Student: The target is a fungal peptidylprolyl isomerase: MRFLTLLTFIPAVALALDKPLDIARTHTVECTRKTQRGDTINVHYRGTLAADGSEFDASYNRGQPLSFVVGQGQVIKGWDEGLLDMCPGDKRTLTIQPEWAYGDRGVGPIPGGSVLVFETELVGIQGVKKDEL

The starting nanobody, numbered sequentially along its chain, is: EVQLVESGGGLVQPGGSLRLSCAASGFSFRDIIGIGWVRRAPGKGEELVAYLNLIYGTTDYADSVKGRFTISADISKNTAYLQMNSLRVEDTAVYYCAKGGDLVSFLLDHWGQGTLVTVSS

The predicted pose of the binder on its target:
């Protein structure tokens, strides 16, 4: 009797394991208070199309981070899931499939069916002071 | 010129209903990811009342209005709506339709002129 004979959990489930989101942690900072659903967070980002590397948006071009409530549907699903458990100063590259981004419809300069790449930096969590991290 | 024009405000009794409209011009709802309604009550700051994700069709509401208010949009008419039921005196405010200026968030950085809703017996 082998451990792998619990086949109800096996290859088909494993092959469907990942969300339409890939998270590459490119810089990690130690802290005790990480982002959680319902936090108002400040994020710098650069968004590019995976297909050709073209930039469609960047907070840096506006000179200030984007602020929003994470995990409450105020951003695309890839962001609501990909920006949890972050310390201020953390950087992540999010690769987001269309179903957690703009789907088949697209928006503005983003074609339908686009895979998006976001370089992100958590600048801060509102209401959380540095000495509380 | 980018414009959001709210309408449908007015005087209504507690327990009544109103439907607000927001007509957009100078841009298309196909070019933004979300739209929302913000209210400013007398002597108070802004409260985000309702969010509509135009890509996923999902909604989010302030706790104070959950179950009573419904946001929707008609893309072909470039118009958003706020259905307000079971209105209370504390819902008295100027209501603004708003959109974001980025392609990631529904952060609301461009507002219309607002429409006044007064709930009073």
């Amino acid at each position: 009797m082998r451990f792998l004979t619990l086949l109800t959990f096996i290859p088909a489930v494993a092959l469907a394991l990942d969300k339409p989101l890939d998270i590459a942690r490119t810089h990690t900072v130690e802290c005790t208070r990480k982002t959680q659903r319902g936090d108002t967070i400040n994020v710098h980002y650069r968004g590019t199309l995976a297909a050709d590397g073209s930039e469609f948006d960047a907070s840096y071009n506006r000179g200030q981070p984007l602020s929003f409530v994470v995990g409450q549907g105020q951003v695309i699903k890839g962001w609501d899931e990909g920006l949890l458990d972050m310390c201020p100063g953390d950087k992540r590259t999010l690769t987001i499939q269309p179903e957690w981004a703009y789907g088949d419809r697209g928006v503005g300069p983003i074609p339908g069916g686009s895979v998006l790449v976001f370089e992100t930096e958590l600048v801060g969590i509102q209401g959380v002071k540095k000495d509380e991290l | 010129e980018v414009q959001l024009v709210e309408s449908g405000g007015g005087l209504v009794q507690p327990g009544g209903s109103l439907r607000l409209s927001c007509a957009a011009s100078g841009f298309s709802f196909r070019d933004i990811i979300g739209i929302g309604w913000v209210r400013r009550a007398p002597g108070k700051g802004e409260e985000l009342v309702a969010y509509l994700n135009l890509i996923y069709g999902t909604t989010d509401y302030a706790d104070s209005v959950k179950g009573r208010f419904t946001i929707s949009a008609d893309i072909s008419k470039n118009t958003a709506y706020l259905q307000m039921n079971s209105l209370r005196v504390e819902d008295t405010a100027v209501y603004y339709c708003a959109k974001g200026g980025d392609l990631v968030s529904f952060l609301l950085d461009h507002w219309g002129q607002g429409t006044l809703v007064t709930v009073s017996s």

Every structure and binding outcome here comes from prediction, with nothing measured.

What does Y56T do?

Tutor: The binder's Tyr56, in CDR2, rests against target Ile76 and Lys77 and hydrogen-bonds to the backbone of Lys77, Trp100 and Ala101. With threonine the modelled interaction gets weaker, so the start remains our reference. The variant cannot be placed reliably, but threonine is probably too short to make those contacts.

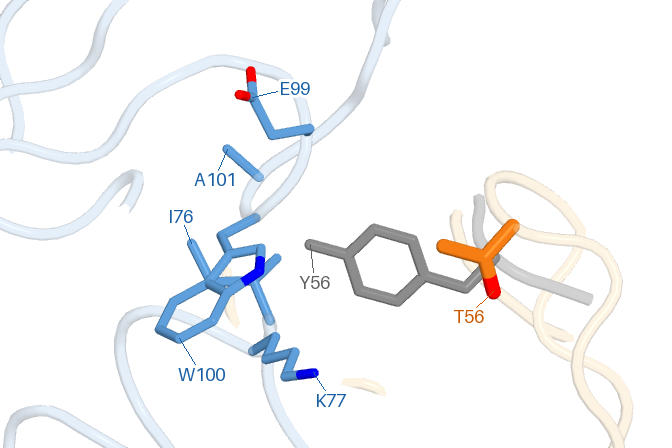
Y56T is shown with the old side chain gray, the new one orange, and target residues including Ile76, Lys77 and Trp100 blue. Throughout, dashed lines are the polar contacts of just the one model drawn; the discussion ignores those that don't recur across predictions.

Student: What about R30Y+I33L?

Tutor: In CDR1, Arg30 only grazes the target loop from Arg105 to Gly108, while Ile33 lies against target Tyr102 and Val107. The pair is computed to be favorable and becomes the reference. Tyr30 forms a backbone-to-backbone hydrogen bond with target Gly108, and Leu33 keeps the same partners. Either the bond or a better hydrophobic fit could be responsible.

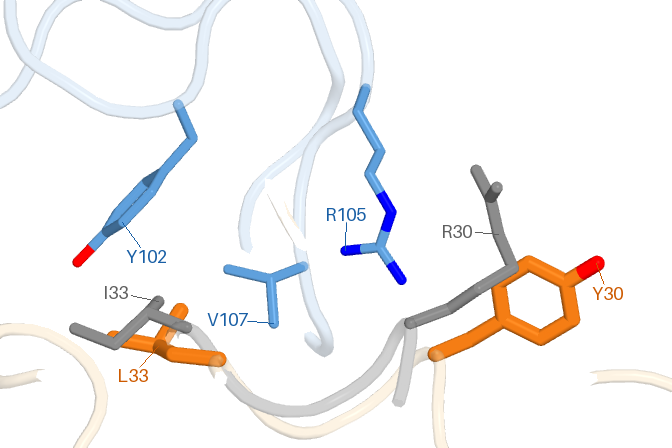
R30Y+I33L is shown beside target Tyr102, Arg105 and Val107.

Student: How does I55V+D102N compare?

Tutor: Ile55 in CDR2 touches target Tyr102 and Val107, and Asp102 in CDR3 sits near the like charge of target Asp57. The modelled interaction is about the same, so the reference stays. Val55 keeps both contacts, while Asn102 skims target Tyr45, Asp57, Arg62 and Leu66. Removing the apparent repulsion brings no net gain in this pairing.

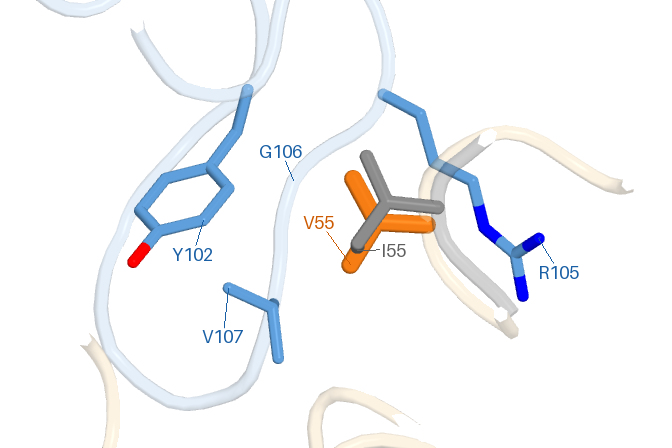
I55V appears with target Tyr102, Arg105 and Val107.

Student: And D102E?

Tutor: This lengthens the acidic side chain near target Asp57, and the modelled interaction gets much weaker. Glu102 merely brushes target Val107. Binder Ile32 and Tyr56 gain hydrogen bonds, but Tyr30 loses its bond to target Gly108, and binder Leu103 loses its bond to target Asp57 and its contact with Ile110. The extra length may shift how the whole binder sits.

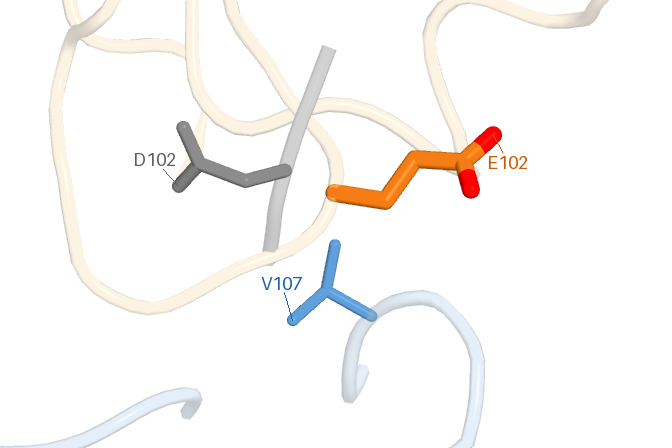
D102E is shown near target Val107, with the old binder laid onto the new pose.

Student: What happens with L33Y+I55L?

Tutor: The binder's Leu33 and Ile55 both lean on target Tyr102 and Val107. Replacing them this way is computed to be strongly unfavorable, and no dependable arrangement emerges. A tyrosine ring might crowd the shared patch, though the differently branched Leu55 could also contribute.

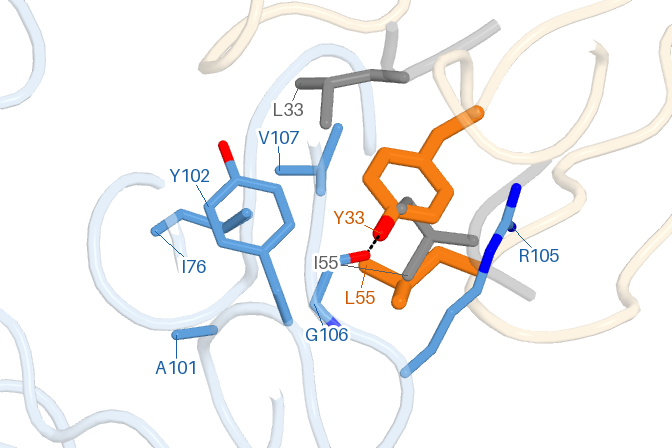
L33Y+I55L is drawn with target residues including Ile76, Tyr102 and Val107.

Student: And L33F+L107H?

Tutor: Besides Leu33 on that patch, this changes Leu107 in CDR3, which contacts target Phe68 and Gln74. The modelled interaction becomes far weaker, with no trustworthy structure to inspect. A rigid ring at binder position 33, a more polar residue at 107, or both may be the cause.

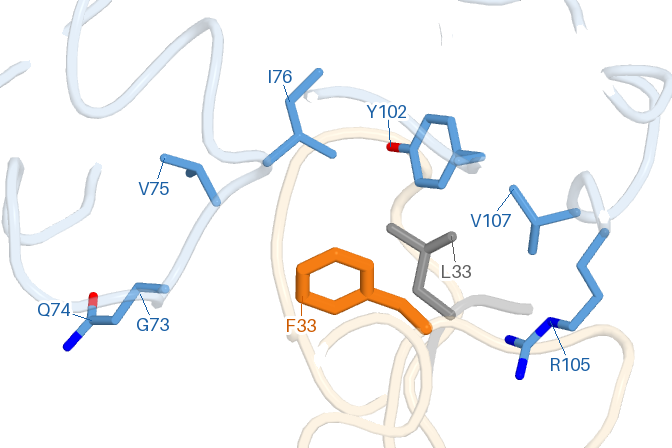
L33F is shown among target residues including Ile76, Tyr102 and Val107.

Student: What does L33A do alone?

Tutor: It trims the side chain touching target Tyr102 and Val107 to a methyl group, which is computed to be highly unfavorable. Ala33 hardly reaches Val107, and binder Leu103 loses its packing against target Phe56 and Asp57, along with its backbone bond to Asp57. Filling the CDR1 patch seems to help keep CDR3 seated.

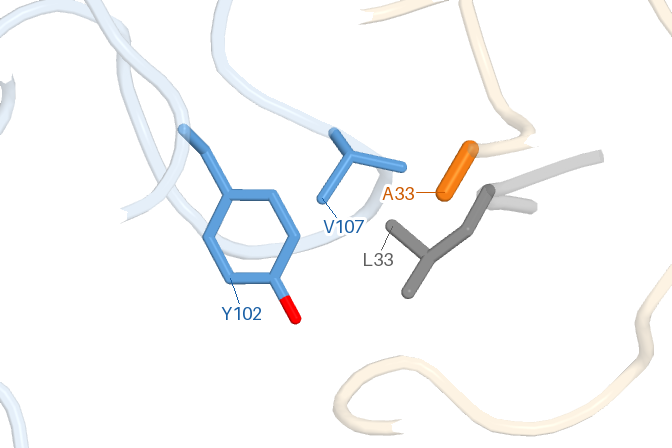
L33A appears beside target Tyr102 and Val107.

Student: How does D102K+L107H fare?

Tutor: In the reference, binder Asp102 is near target Asp57, and binder Leu107 meets target Phe68 and Gln74. The modelled interaction gets weaker. Neither new residue holds a steady contact, so the salt bridge one might expect between lysine and Asp57 does not appear. Hydrogen bonds also move: binder Tyr30 trades target Gly108 for Arg105, and binder Leu103 loses its bond to Asp57. Lost leucine packing may matter, but the two effects cannot be separated.

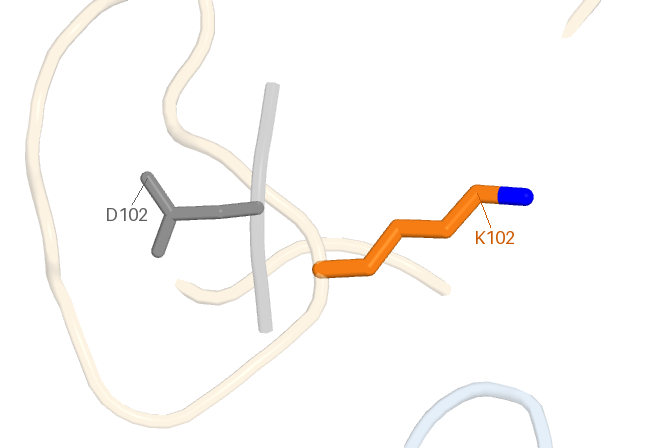
D102K is shown with the old binder laid onto the new pose and no target residue close enough to draw.

Student: What about L33V?

Tutor: This shortens the leucine lying against target Tyr102 and Val107, and is computed to be unfavorable. Val33 still touches both, and binder Asp102 gains a salt bridge with target Arg62. However, binder Leu103 stops packing against target Asp57, and binder Val104 loses its backbone bond with target Ile76. As with alanine, a shorter side chain appears to unsettle CDR3.

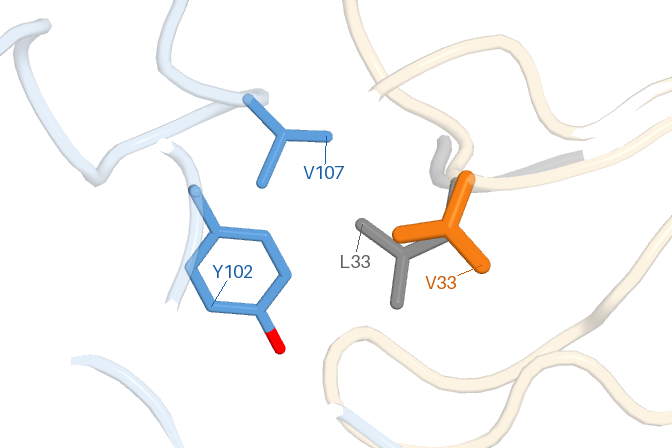
L33V is drawn with target Tyr102 and Val107.

Student: And L103R?

Tutor: Leu103 in CDR3 nestles against target Phe56, Asp57, Pro109 and Ile110, while its backbone hydrogen-bonds to Asp57 and Tyr102. Arginine makes the modelled interaction much weaker. Its placement is uncertain, but a long, charged side chain probably suits this largely hydrophobic site poorly, even with an aspartate nearby.

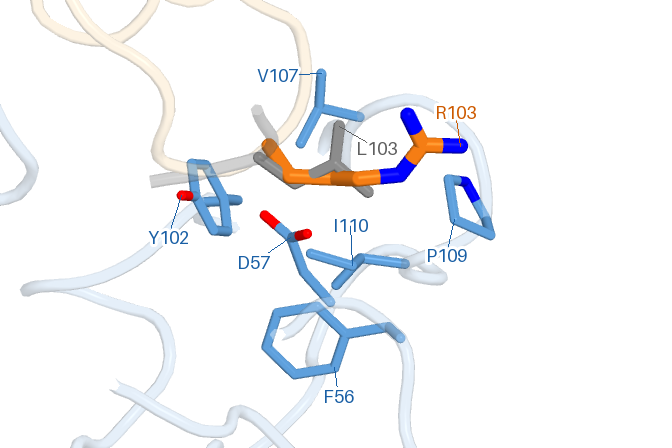
L103R is shown with target residues including Phe56, Asp57, Pro109 and Ile110.

Student: What comes of I55V+G100P?

Tutor: Binder Ile55 touches target Tyr102 and Val107, whereas Gly100 in CDR3 has no lasting target contact. The modelled interaction gets stronger, making this variant the reference. Val55 keeps Tyr102 and adds a backbone hydrogen bond to target Arg105, although binder Val104 loses its bond with target Ile76. Pro100 makes no steady contact either, but may stiffen CDR3. Since I55V+D102N changes little, it is tempting to credit the proline, yet neither substitution is tested alone.

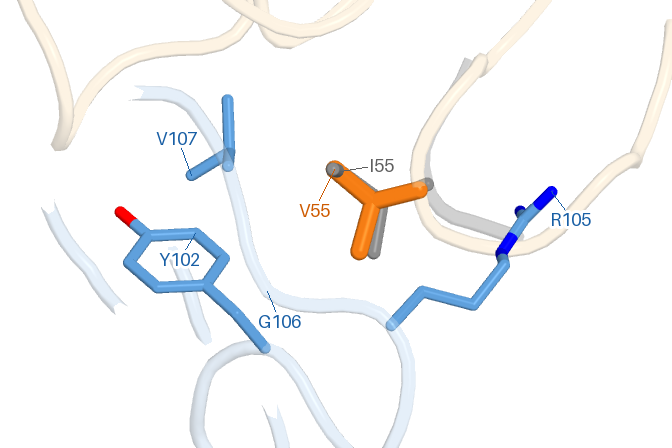
I55V is shown beside target Tyr102, Arg105, Gly106 and Val107.

Student: What does F106Y do?

Tutor: Phe106 in CDR3 lies along target Gln74, Val75 and Ile76, sharing a backbone hydrogen bond with Gln74. The modelled interaction is essentially unchanged, and the reference keeps phenylalanine. Tyr106 retains that bond but packs only against Val75. Meanwhile, binder Tyr56 gains contact with target Tyr102, and binder Val104 regains its bond with Ile76, so gains and losses may cancel.

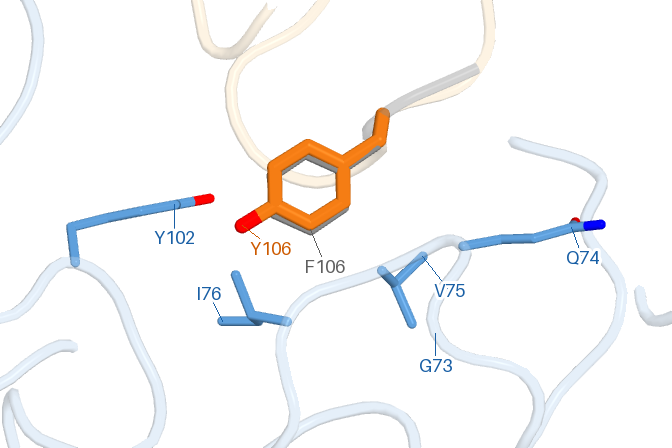
F106Y appears with target residues including Gln74, Val75 and Ile76.

Student: How about D31N+L107S?

Tutor: Asp31 in CDR1 lightly touches target Val107 and Gly108, while the binder's Leu107 rests on target Phe68 and Gln74. This pair is computed to be very unfavorable. Asn31 remains peripheral. Binder Ser107 and Ser105 form hydrogen bonds to Gln74, but the Phe68 contact disappears and binder Leu103 leaves target Phe56. The new bonds probably cannot replace that hydrophobic packing, though Asn31 may share the blame.

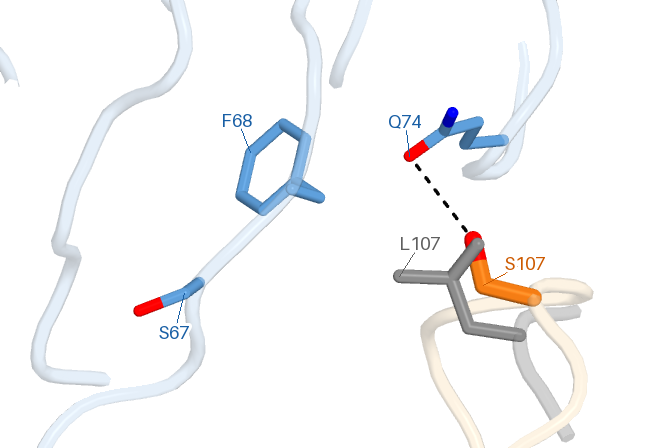
L107S is drawn beside target Ser67, Phe68 and Gln74.

Student: And L103V?

Tutor: Binder Leu103 now contacts target Phe56, Asp57, Val107 and Pro109, with backbone bonds to Asp57 and Tyr102. Valine gives a weaker modelled interaction. It exchanges Pro109 for Ile110 and loses the Asp57 bond, while binder Val104 loses contact with target Val75. Hydrophobicity alone seems insufficient here, and leucine's reach and shape probably matter too.

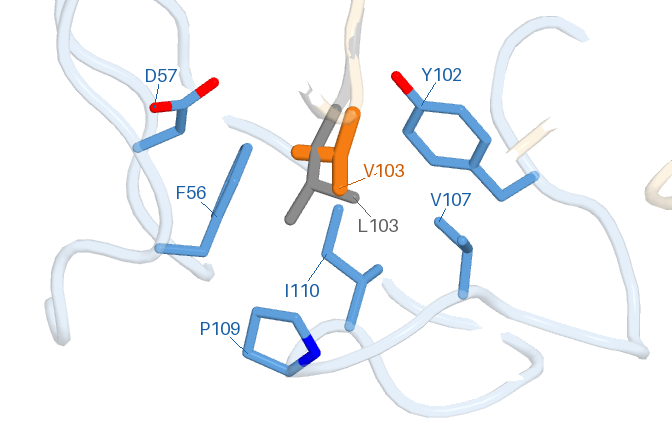
L103V is shown among target residues including Phe56, Asp57, Val107 and Ile110.

Student: What happens with L33M?

Tutor: Binder Leu33 still sits against target Tyr102 and Val107. Methionine is computed to be favorable and joins the reference. It keeps both partners, and binder Val104 recovers its backbone bond with target Ile76. A long, flexible side chain may fill the patch while letting CDR3 settle.

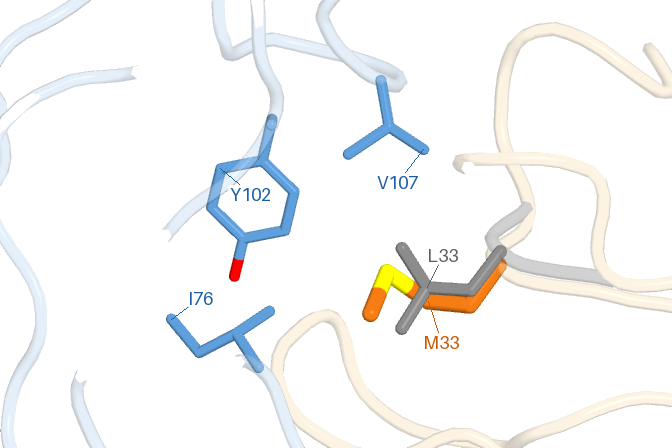
L33M appears with target Ile76, Tyr102 and Val107.

Student: Which design is best overall?

Tutor: The one carrying R30Y+I33M+I55V+G100P, whose modelled interaction is far stronger than the start's, with a confidently predicted interface: EVQLVESGGGLVQPGGSLRLSCAASGFSFYDIMGIGWVRRAPGKGEELVAYLNLVYGTTDYADSVKGRFTISADISKNTAYLQMNSLRVEDTAVYYCAKPGDLVSFLLDHWGQGTLVTVSS

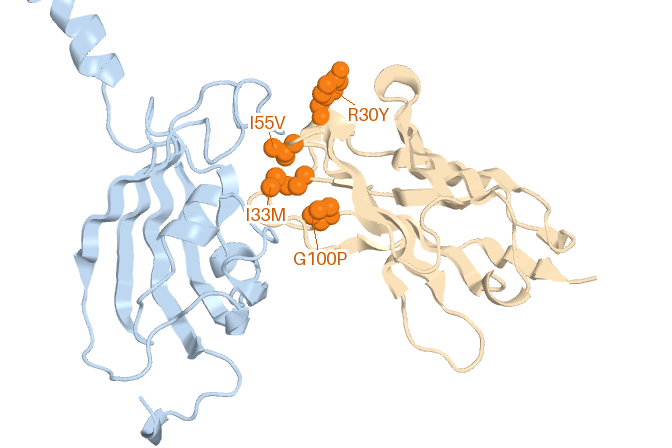
The final complex shows the target pale blue and the binder pale orange, with side chains that differ from the start as orange spheres.

Student: So what does this target want from a binder?

Tutor: The predictions favor a hydrophobic CDR3 anchored by backbone hydrogen bonds. Binder Leu103 fits against target Phe56 and Pro109 and bonds to Asp57 and Tyr102. Binder Val104, never varied, sits among target Tyr45, Leu66, Val75, Trp79 and Phe118. Position 106 accepts phenylalanine or tyrosine against target Val75, and leucine at 107 covers target Phe68.

Around that core, they favor methionine, then leucine, at binder position 33 against target Tyr102 and Val107, and tyrosine over threonine at 56 for reaching the target backbone. The binder's Tyr30, Val55 and Pro100 belong to favorable pairs, with their separate contributions unresolved.

They disfavor short side chains at binder position 33, arginine or valine at 103, and glutamate at 102. Aromatic rings at 33, lysine at 102 and polar residues at 107 also look best avoided, though that evidence comes only from paired substitutions.